Side-chain edits to a minibinder against a bacterial protein-glutamate methylesterase

The binder covers a surface of loops and strands on a bacterial protein-glutamate methylesterase, where nonpolar and aromatic side chains lie among polar and charged ones. All structures and binding effects described here are computational estimates and have yet to be checked by experiment.

Target sequence: MKKNPLKTLPKKSGFINTKPIYKALVIGVSAGGLKALTALIPALPKDFPLAIIIVQHRKHETDDYLVPYLNDLSEMSVTAATIGAPLVAGFVYIAPSGYHLLVERDCTFSLSIDTRVNYSIPSIDVLFDSAAICYQEQLIGLILTGANHDGSLGLKNINLYRGLSLVQQPATAEYAAMPLAAIEASQIDHIIPLNDIANFLTTLVMSR

Starting sequence of the 70-residue binder: MSLLEEMEELLKEMEEEVEKTGDENLAELLDGFRRFIEKYKEELKSGELKIDRIGFDNIKKMFEILKERQ

Computed backbone of the complex, before any changes:
């Protein structure tokens, strides 16, 4: 007999049966990330109804222009994540380099100067774990191209909190290791070719 | 003008814009900014400030972006 620490929420008897309405999308990406993000983020409509939060692994010597570069290409507004800032639909938040980005239980940002997690700062697992607690079934997690395994456990935790798990189809990833690690670590709800992800997300969150 | 006074001035502008437009994203920003101000006031009392001008300037920028989309 299995013990499941996640229990099914009871159905409301005699009321309208409400489906989850997604509020946030968290994205983990590493090697090959600029091309993957450029294929995905500009393809999202201006009125996309989610707040989007991105951890892109990068070294300090990489340019600091990711935010303005994606913002200039995109209908959504791309900005840096800052302490205490609210998460608002239609904005894309990029984790700053050198800090772990967390979503606090009141669904605001905090930054931590701590040790590396999975050899990374920011770490995808740190973002995904904290966001899963806040958003639960209203969270979509997405792993894109990368060369390590950061994000695999975080995406598993998103599933454990009844959020939706997505992974870029490994065959379309410049670096398949990170997508493959995520697929091996847990059951993924959807595995999607890179160029289909924007349409998948838009259909999922803008049709009822 | 103190940071708190600047926050309260922006809050009034944001409230007026939400009332004028009825925009849902502006209303969401307004609700979040109210919590931001409450946290800042709590931090002033405790003396452990984490919220700062960088965070406030980001919210100002978000407000201007949403206004321009009206």
């Amino acid at each position: 007999m299995k013990k499941n620490p996640l229990k099914t929420l009871p159905k409301k008897s005699g009321f309208i049966n409400t489906k989850p309405i997604y509020k946030a999308l968290v994205i983990g990406v590493s090697a090959g990330g600029l091309k993957a993000l450029t294929a995905l983020i500009p393809a999202l409509p201006k009125d996309f109804p989610l707040a989007i939060i991105i951890v892109q692994h990068r070294k300090h010597e990489t340019d600091d222009y990711l935010v303005p570069y994606l913002n200039d290409l995109s209908e959504m507004s791309v900005t840096a994540a800052t302490i205490g800032a609210p998460l608002v639909a239609g904005f894309v938040y990029i984790a700053p380099s050198g800090y772990h980005l967390l979503v606090e239980r009141d669904c605001t940002f905090s930054l931590s100067i701590d040790t590396r997690v999975n050899y990374s700062i920011p770490s995808i697992d740190v973002l995904f774990d904290s966001a899963a607690i806040c958003y639960q079934e209203q969270l979509i997690g997405l792993i894109l191209t990368g060369a390590n395994h950061d994000g695999s456990l975080g995406l598993k935790n998103i599933n454990l909190y009844r959020g939706l798990s997505l992974v870029q189809q490994p065959a379309t990833a410049e670096y398949a290791a990170m997508p493959l690690a995520a697929i091996e670590a847990s059951q993924i709800d959807h595995i999607i070719p890179l160029n289909d992800i924007a349409n998948f997300l838009t259909t999922l969150v803008m049709s009822r | 003008m103190s940071l708190l006074e600047e926050m309260e001035e922006l809050l009034k502008e944001m409230e007026e814009e939400v009332e004028k437009t009825g925009d849902e994203n502006l209303a969401e920003l307004l609700d979040g900014f109210r919590r931001f101000i409450e946290k800042y006031k709590e931090e002033l009392k405790s003396g452990e400030l984490k919220i700062d001008r960088i965070g406030f300037d980001n919210i100002k920028k978000m407000f201007e972006i949403l206004k321009e989309r009206q």

The starting binder meets target loop residues T82 to A89, and nearby strand residues such as F91 and Y93, mainly through its second and third helices. Each candidate is made from, and compared with, the best design so far, called the parent. Residues belong to the binder unless assigned to the target.

G55->L, in helix 3, is predicted to weaken binding. The glycine only grazes target T82 and I83, and with leucine the binder has no reliable placement. There may be too little room here for a bulky side chain.

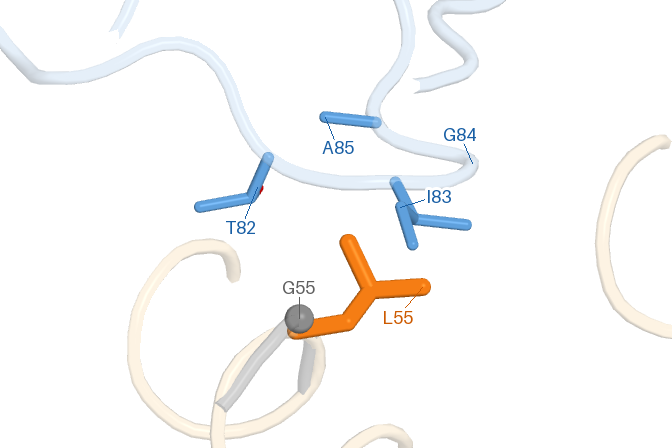
G55->L near target T82, I83, G84 and A85, with the candidate laid onto the parent's pose, the old side chain gray, the new one orange and target residues blue. Here and below, any dashes link polar atoms that lie close in one sampled model; only those that persist from model to model count as bonds in the text.

L66->M, also in helix 3, is predicted to be highly deleterious. The leucine rests against target F91, whereas the methionine candidate has no well-defined binding mode. Both are nonpolar, so leucine's branched shape may matter.

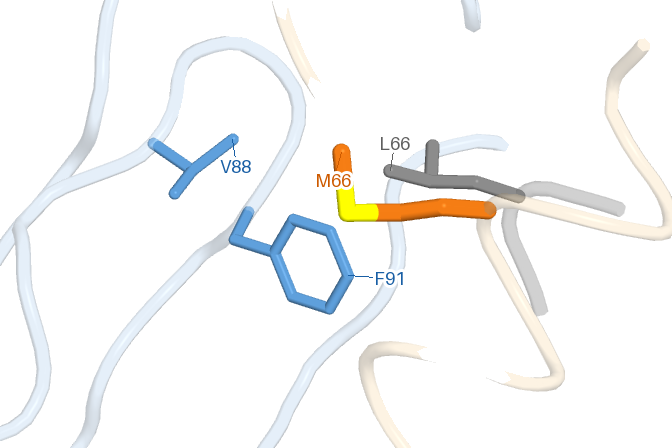
L66->M beside target V88 and F91.

N58->T, in the same helix, is predicted to be beneficial and is carried forward. The asparagine hydrogen-bonds to target T79 and T82 and lies against the latter, while threonine only skims target T79, A80 and T82. These diminished contacts do not explain the gain.

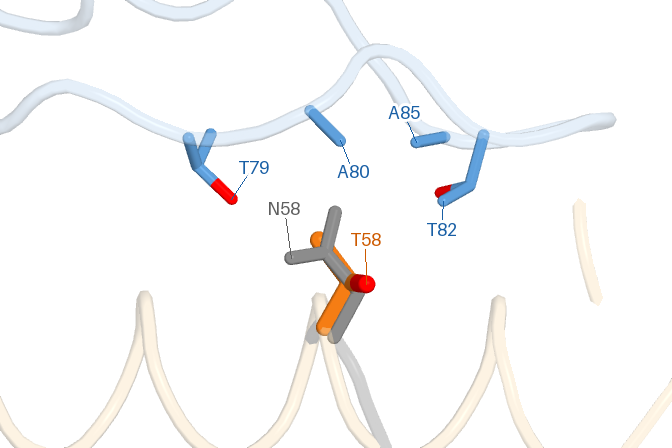
N58->T with target T79, A80, T82 and A85.

In helix 2, N25->Y is predicted to be damaging. Asparagine makes marginal contact with target V88 and A89, and tyrosine settles against that alanine. The closer contact brings no benefit, and the cause of the loss is unclear.

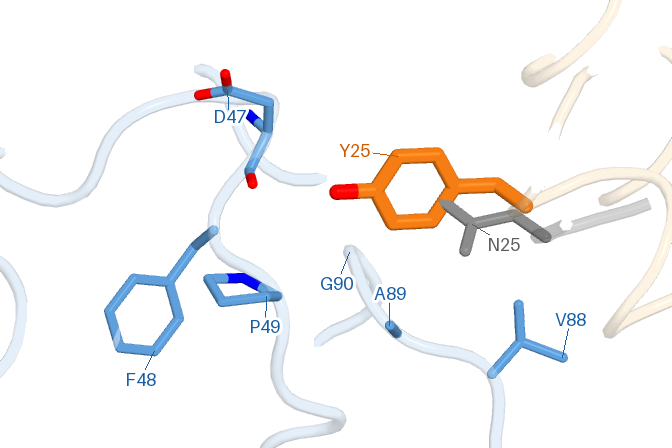
N25->Y near target D47, F48, P49, V88, A89 and G90.

Together, F36->L in helix 2 and I51->W in the following loop are predicted to weaken binding greatly. In the parent, F36 lies on target G84 and I51 brushes target I83, but the candidate cannot be placed with confidence. Either the lost ring or the added bulk could be responsible.

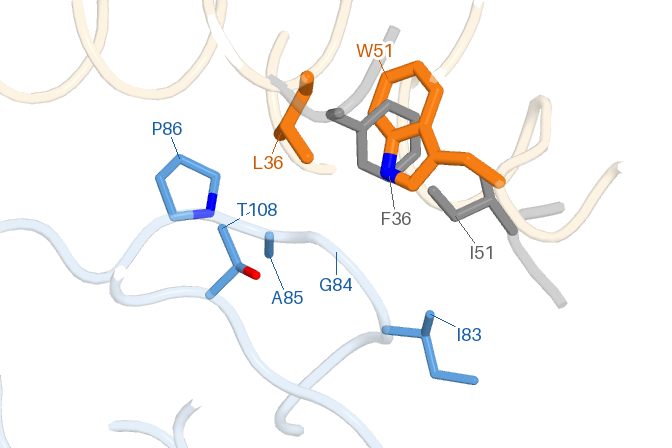
F36->L and I51->W with target I83, G84, A85, P86 and T108.

L66->K is predicted to be severely damaging. It puts a charged, flexible side chain where leucine meets target F91, and no dependable complex emerges. As with methionine, an unbranched chain seems a poor substitute beside this ring.

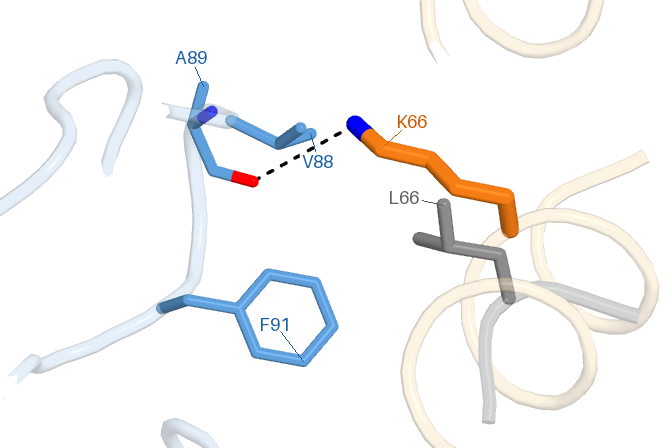
L66->K near target V88, A89 and F91.

The loop edit K50->W is predicted to be strongly deleterious. Lysine leans on target I83, presumably through its hydrocarbon stem, while tryptophan finds no consistent partner. K39 also loses its hydrogen bond to target T108, suggesting that the disturbance spreads beyond the loop.

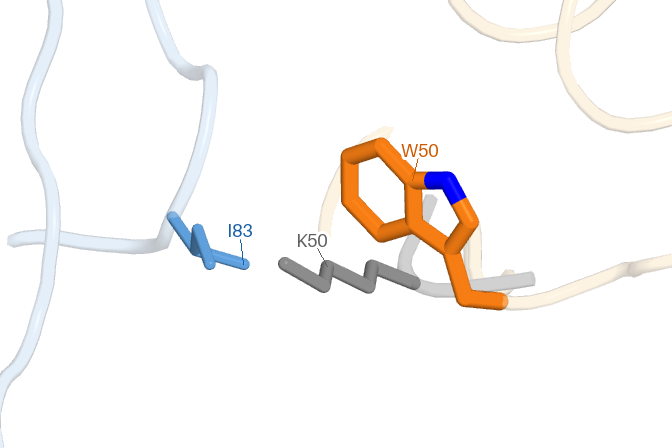
K50->W beside target I83, with the parent laid onto the candidate's pose.

M62->Q, in helix 3, is predicted to strengthen binding, and it joins T58 in the parent. Methionine contacts target V88, F91 and Y93; glutamine keeps the F91 contact and hydrogen-bonds to Y93. Its amide plausibly suits the tyrosine hydroxyl while its stem covers aromatic surface. Elsewhere, F36 gains contact with target A85 and T58 with target T79, although I65 loses contact with target S77.

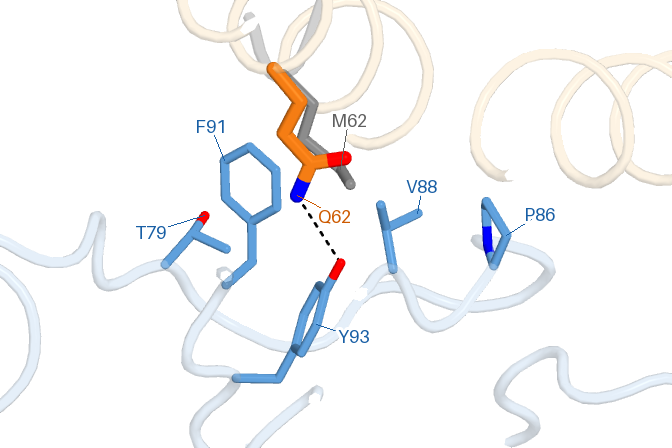
M62->Q among target T79, P86, V88, F91 and Y93.

One helical turn along, I65->L is predicted to be highly damaging. Isoleucine sits against target F91, and the leucine candidate has no trustworthy pose. The side chains are isomers, which points to the position of the branch as the important difference.

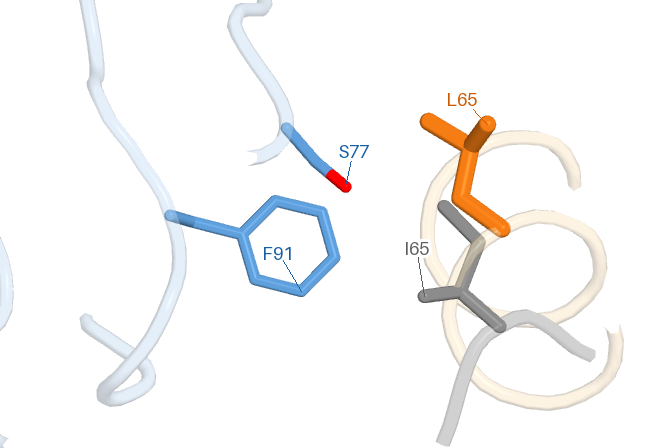
I65->L beside target S77 and F91.

The helix 3 pair I59->H and Q62->V is predicted to weaken binding sharply. In the parent, I59 rests on target P86 and Q62 engages target F91 and Y93; the candidate's placement is uncertain. Histidine brings polarity to a nonpolar contact and valine cannot make glutamine's hydrogen bond, but their effects cannot be separated.

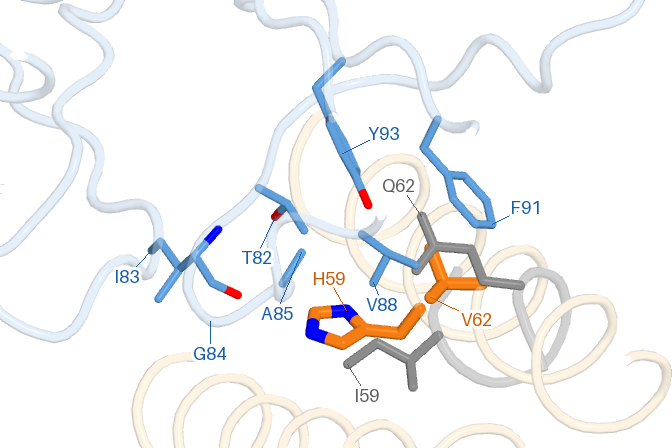
I59->H and Q62->V with target T82, I83, G84, A85, V88, F91 and Y93.

At the same positions, I59->W with Q62->F is predicted to be severely deleterious. No reliable arrangement replaces the parent's contacts with target P86, F91 and Y93. The large rings may crowd the interface, and phenylalanine has no amide, though neither edit is tested alone.

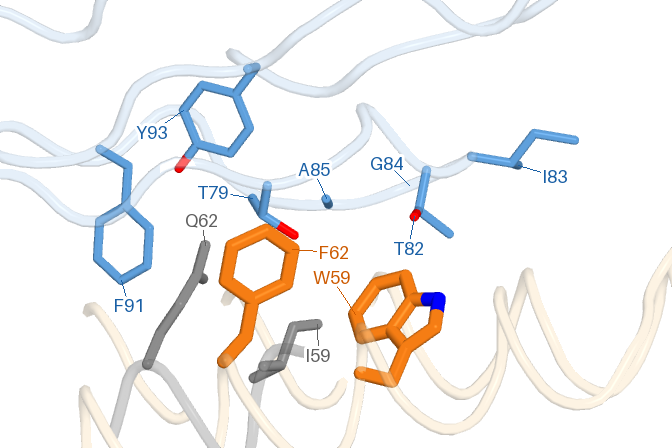
I59->W and Q62->F with target T79, T82, I83, G84, A85, F91 and Y93.

I65->Y is predicted to weaken binding greatly. Tyrosine keeps isoleucine's contact with target F91 and also reaches target S77, while T58 loses its contact with target T79. Taken with the leucine result, this suggests that isoleucine's particular fit matters more than the surface covered.

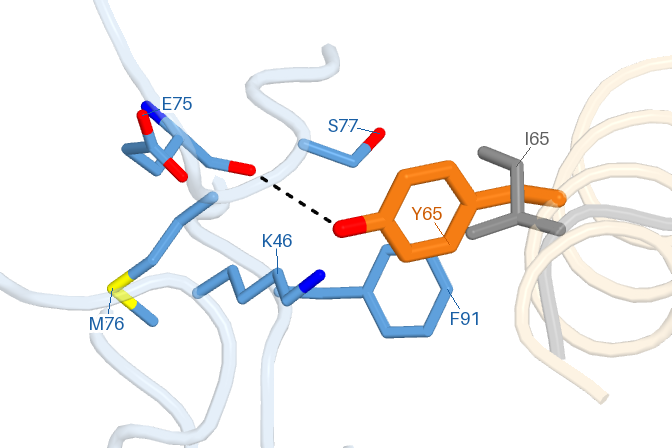
I65->Y near target K46, E75, M76, S77 and F91.

F36->Q is predicted to be very damaging. Phenylalanine covers target G84 and A85, and with glutamine the binder has no clear position. Such small target residues leave the loop backbone accessible, which probably favors a flat ring over a flexible polar chain.

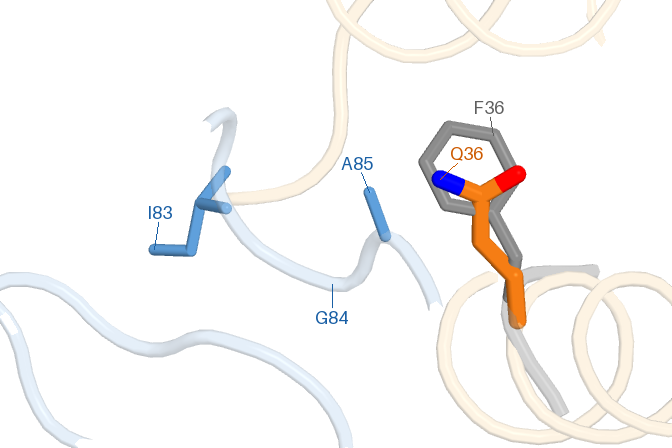
F36->Q beside target I83, G84 and A85.

I59->V is predicted to be strongly deleterious. Isoleucine presses on target P86, whereas valine, one carbon smaller, scarcely reaches it. T58 also loses its contact with target T79. The proline contact appears to need isoleucine's extra length.

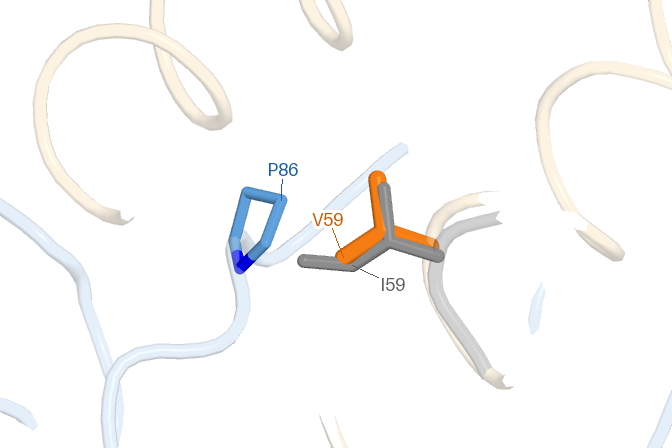
I59->V beside target P86.

In helix 2, E28->V is predicted to weaken binding. Glutamate lies along target V88 and hydrogen-bonds to the backbone of target A89, while valine only grazes target L87 and V88. The lost reach and hydrogen bond probably outweigh a new contact between I59 and target A85.

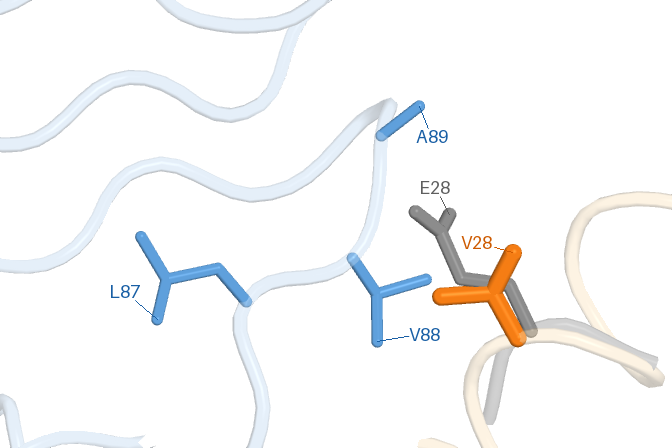
E28->V with target L87, V88 and A89.

R35->K in helix 2, combined with the reversion T58->N, is predicted to be advantageous, and both edits pass into the parent. Lysine preserves arginine's contact with target D106 and the hydrogen bond to its backbone, and additionally meets target T108. Threonine rests on target T79, whereas the restored asparagine only skims target T79, A80 and T82. I59 gains contact with target A85, and Q62 now lies against target Y93 as well. A closer overall fit may explain the gain, but neither edit can be credited alone.

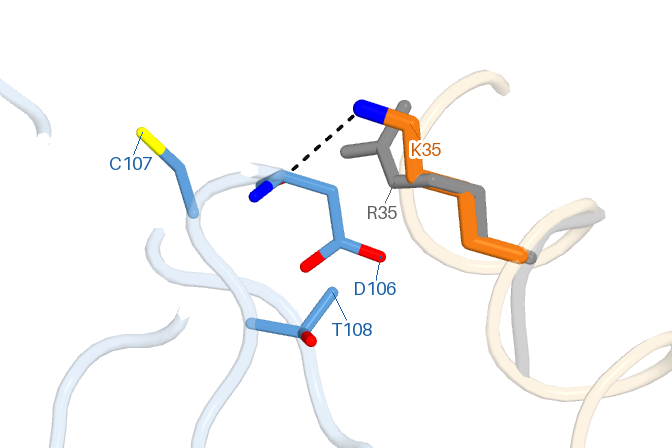
R35->K with target D106, C107 and T108.

N25->I is predicted to be neutral, and the parent is retained. Both side chains make only glancing contact with target V88 and A89, consistent with a position at the rim of the interface.

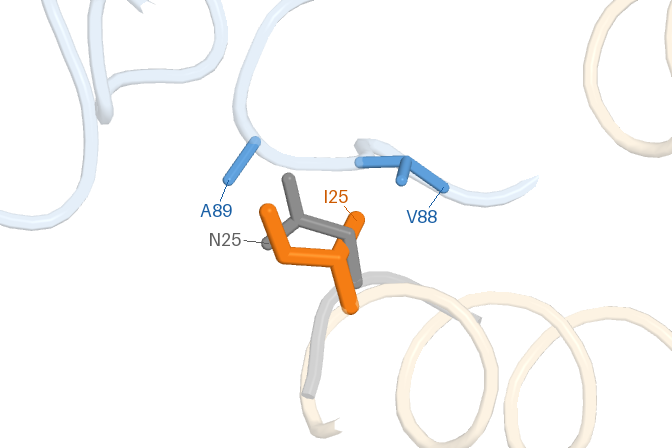
N25->I beside target V88 and A89.

The best design overall differs from the start by R35->K and M62->Q, since position 58 has returned to asparagine. It is predicted to be a large improvement on the starting binder, and its interface is modelled with confidence.

Final sequence: MSLLEEMEELLKEMEEEVEKTGDENLAELLDGFRKFIEKYKEELKSGELKIDRIGFDNIKKQFEILKERQ

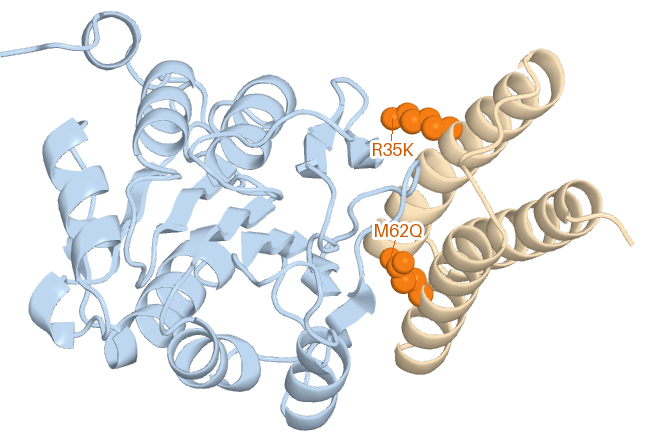
The whole final complex, with the target pale blue, the binder pale orange and the side chains that differ from the start as orange spheres.

For this target, the predictions favor closely fitted nonpolar side chains: a flat ring at binder position 36 over target G84 and A85, isoleucine at 59 against target A85 and P86, and isoleucine at 65 with leucine at 66 against target F91. L29 covers target V88, and the loop residues K50 and I51 meet target I83.

They also favor long polar side chains that can both touch the surface and bond to it. Glutamine at 62 is preferred to methionine beside target F91 and Y93, and E28 reaches the backbone of target A89. K35 and K39 engage target D106 and T108, with K39 forming a salt bridge to the aspartate, while R69 hydrogen-bonds to the backbone of target K46. Position 58 shows no settled preference between asparagine and threonine, and position 25 accepts asparagine or isoleucine.

The predictions disfavor added bulk in the form of tyrosine at 25, tryptophan at 50 or leucine at 55, as well as shortening the side chain at 28 or 59 or replacing the ring at 36 with a polar chain. Even conservative nonpolar edits at 59, 65 and 66 are predicted to weaken binding greatly, so these positions appear to need a particular shape as well as nonpolar character.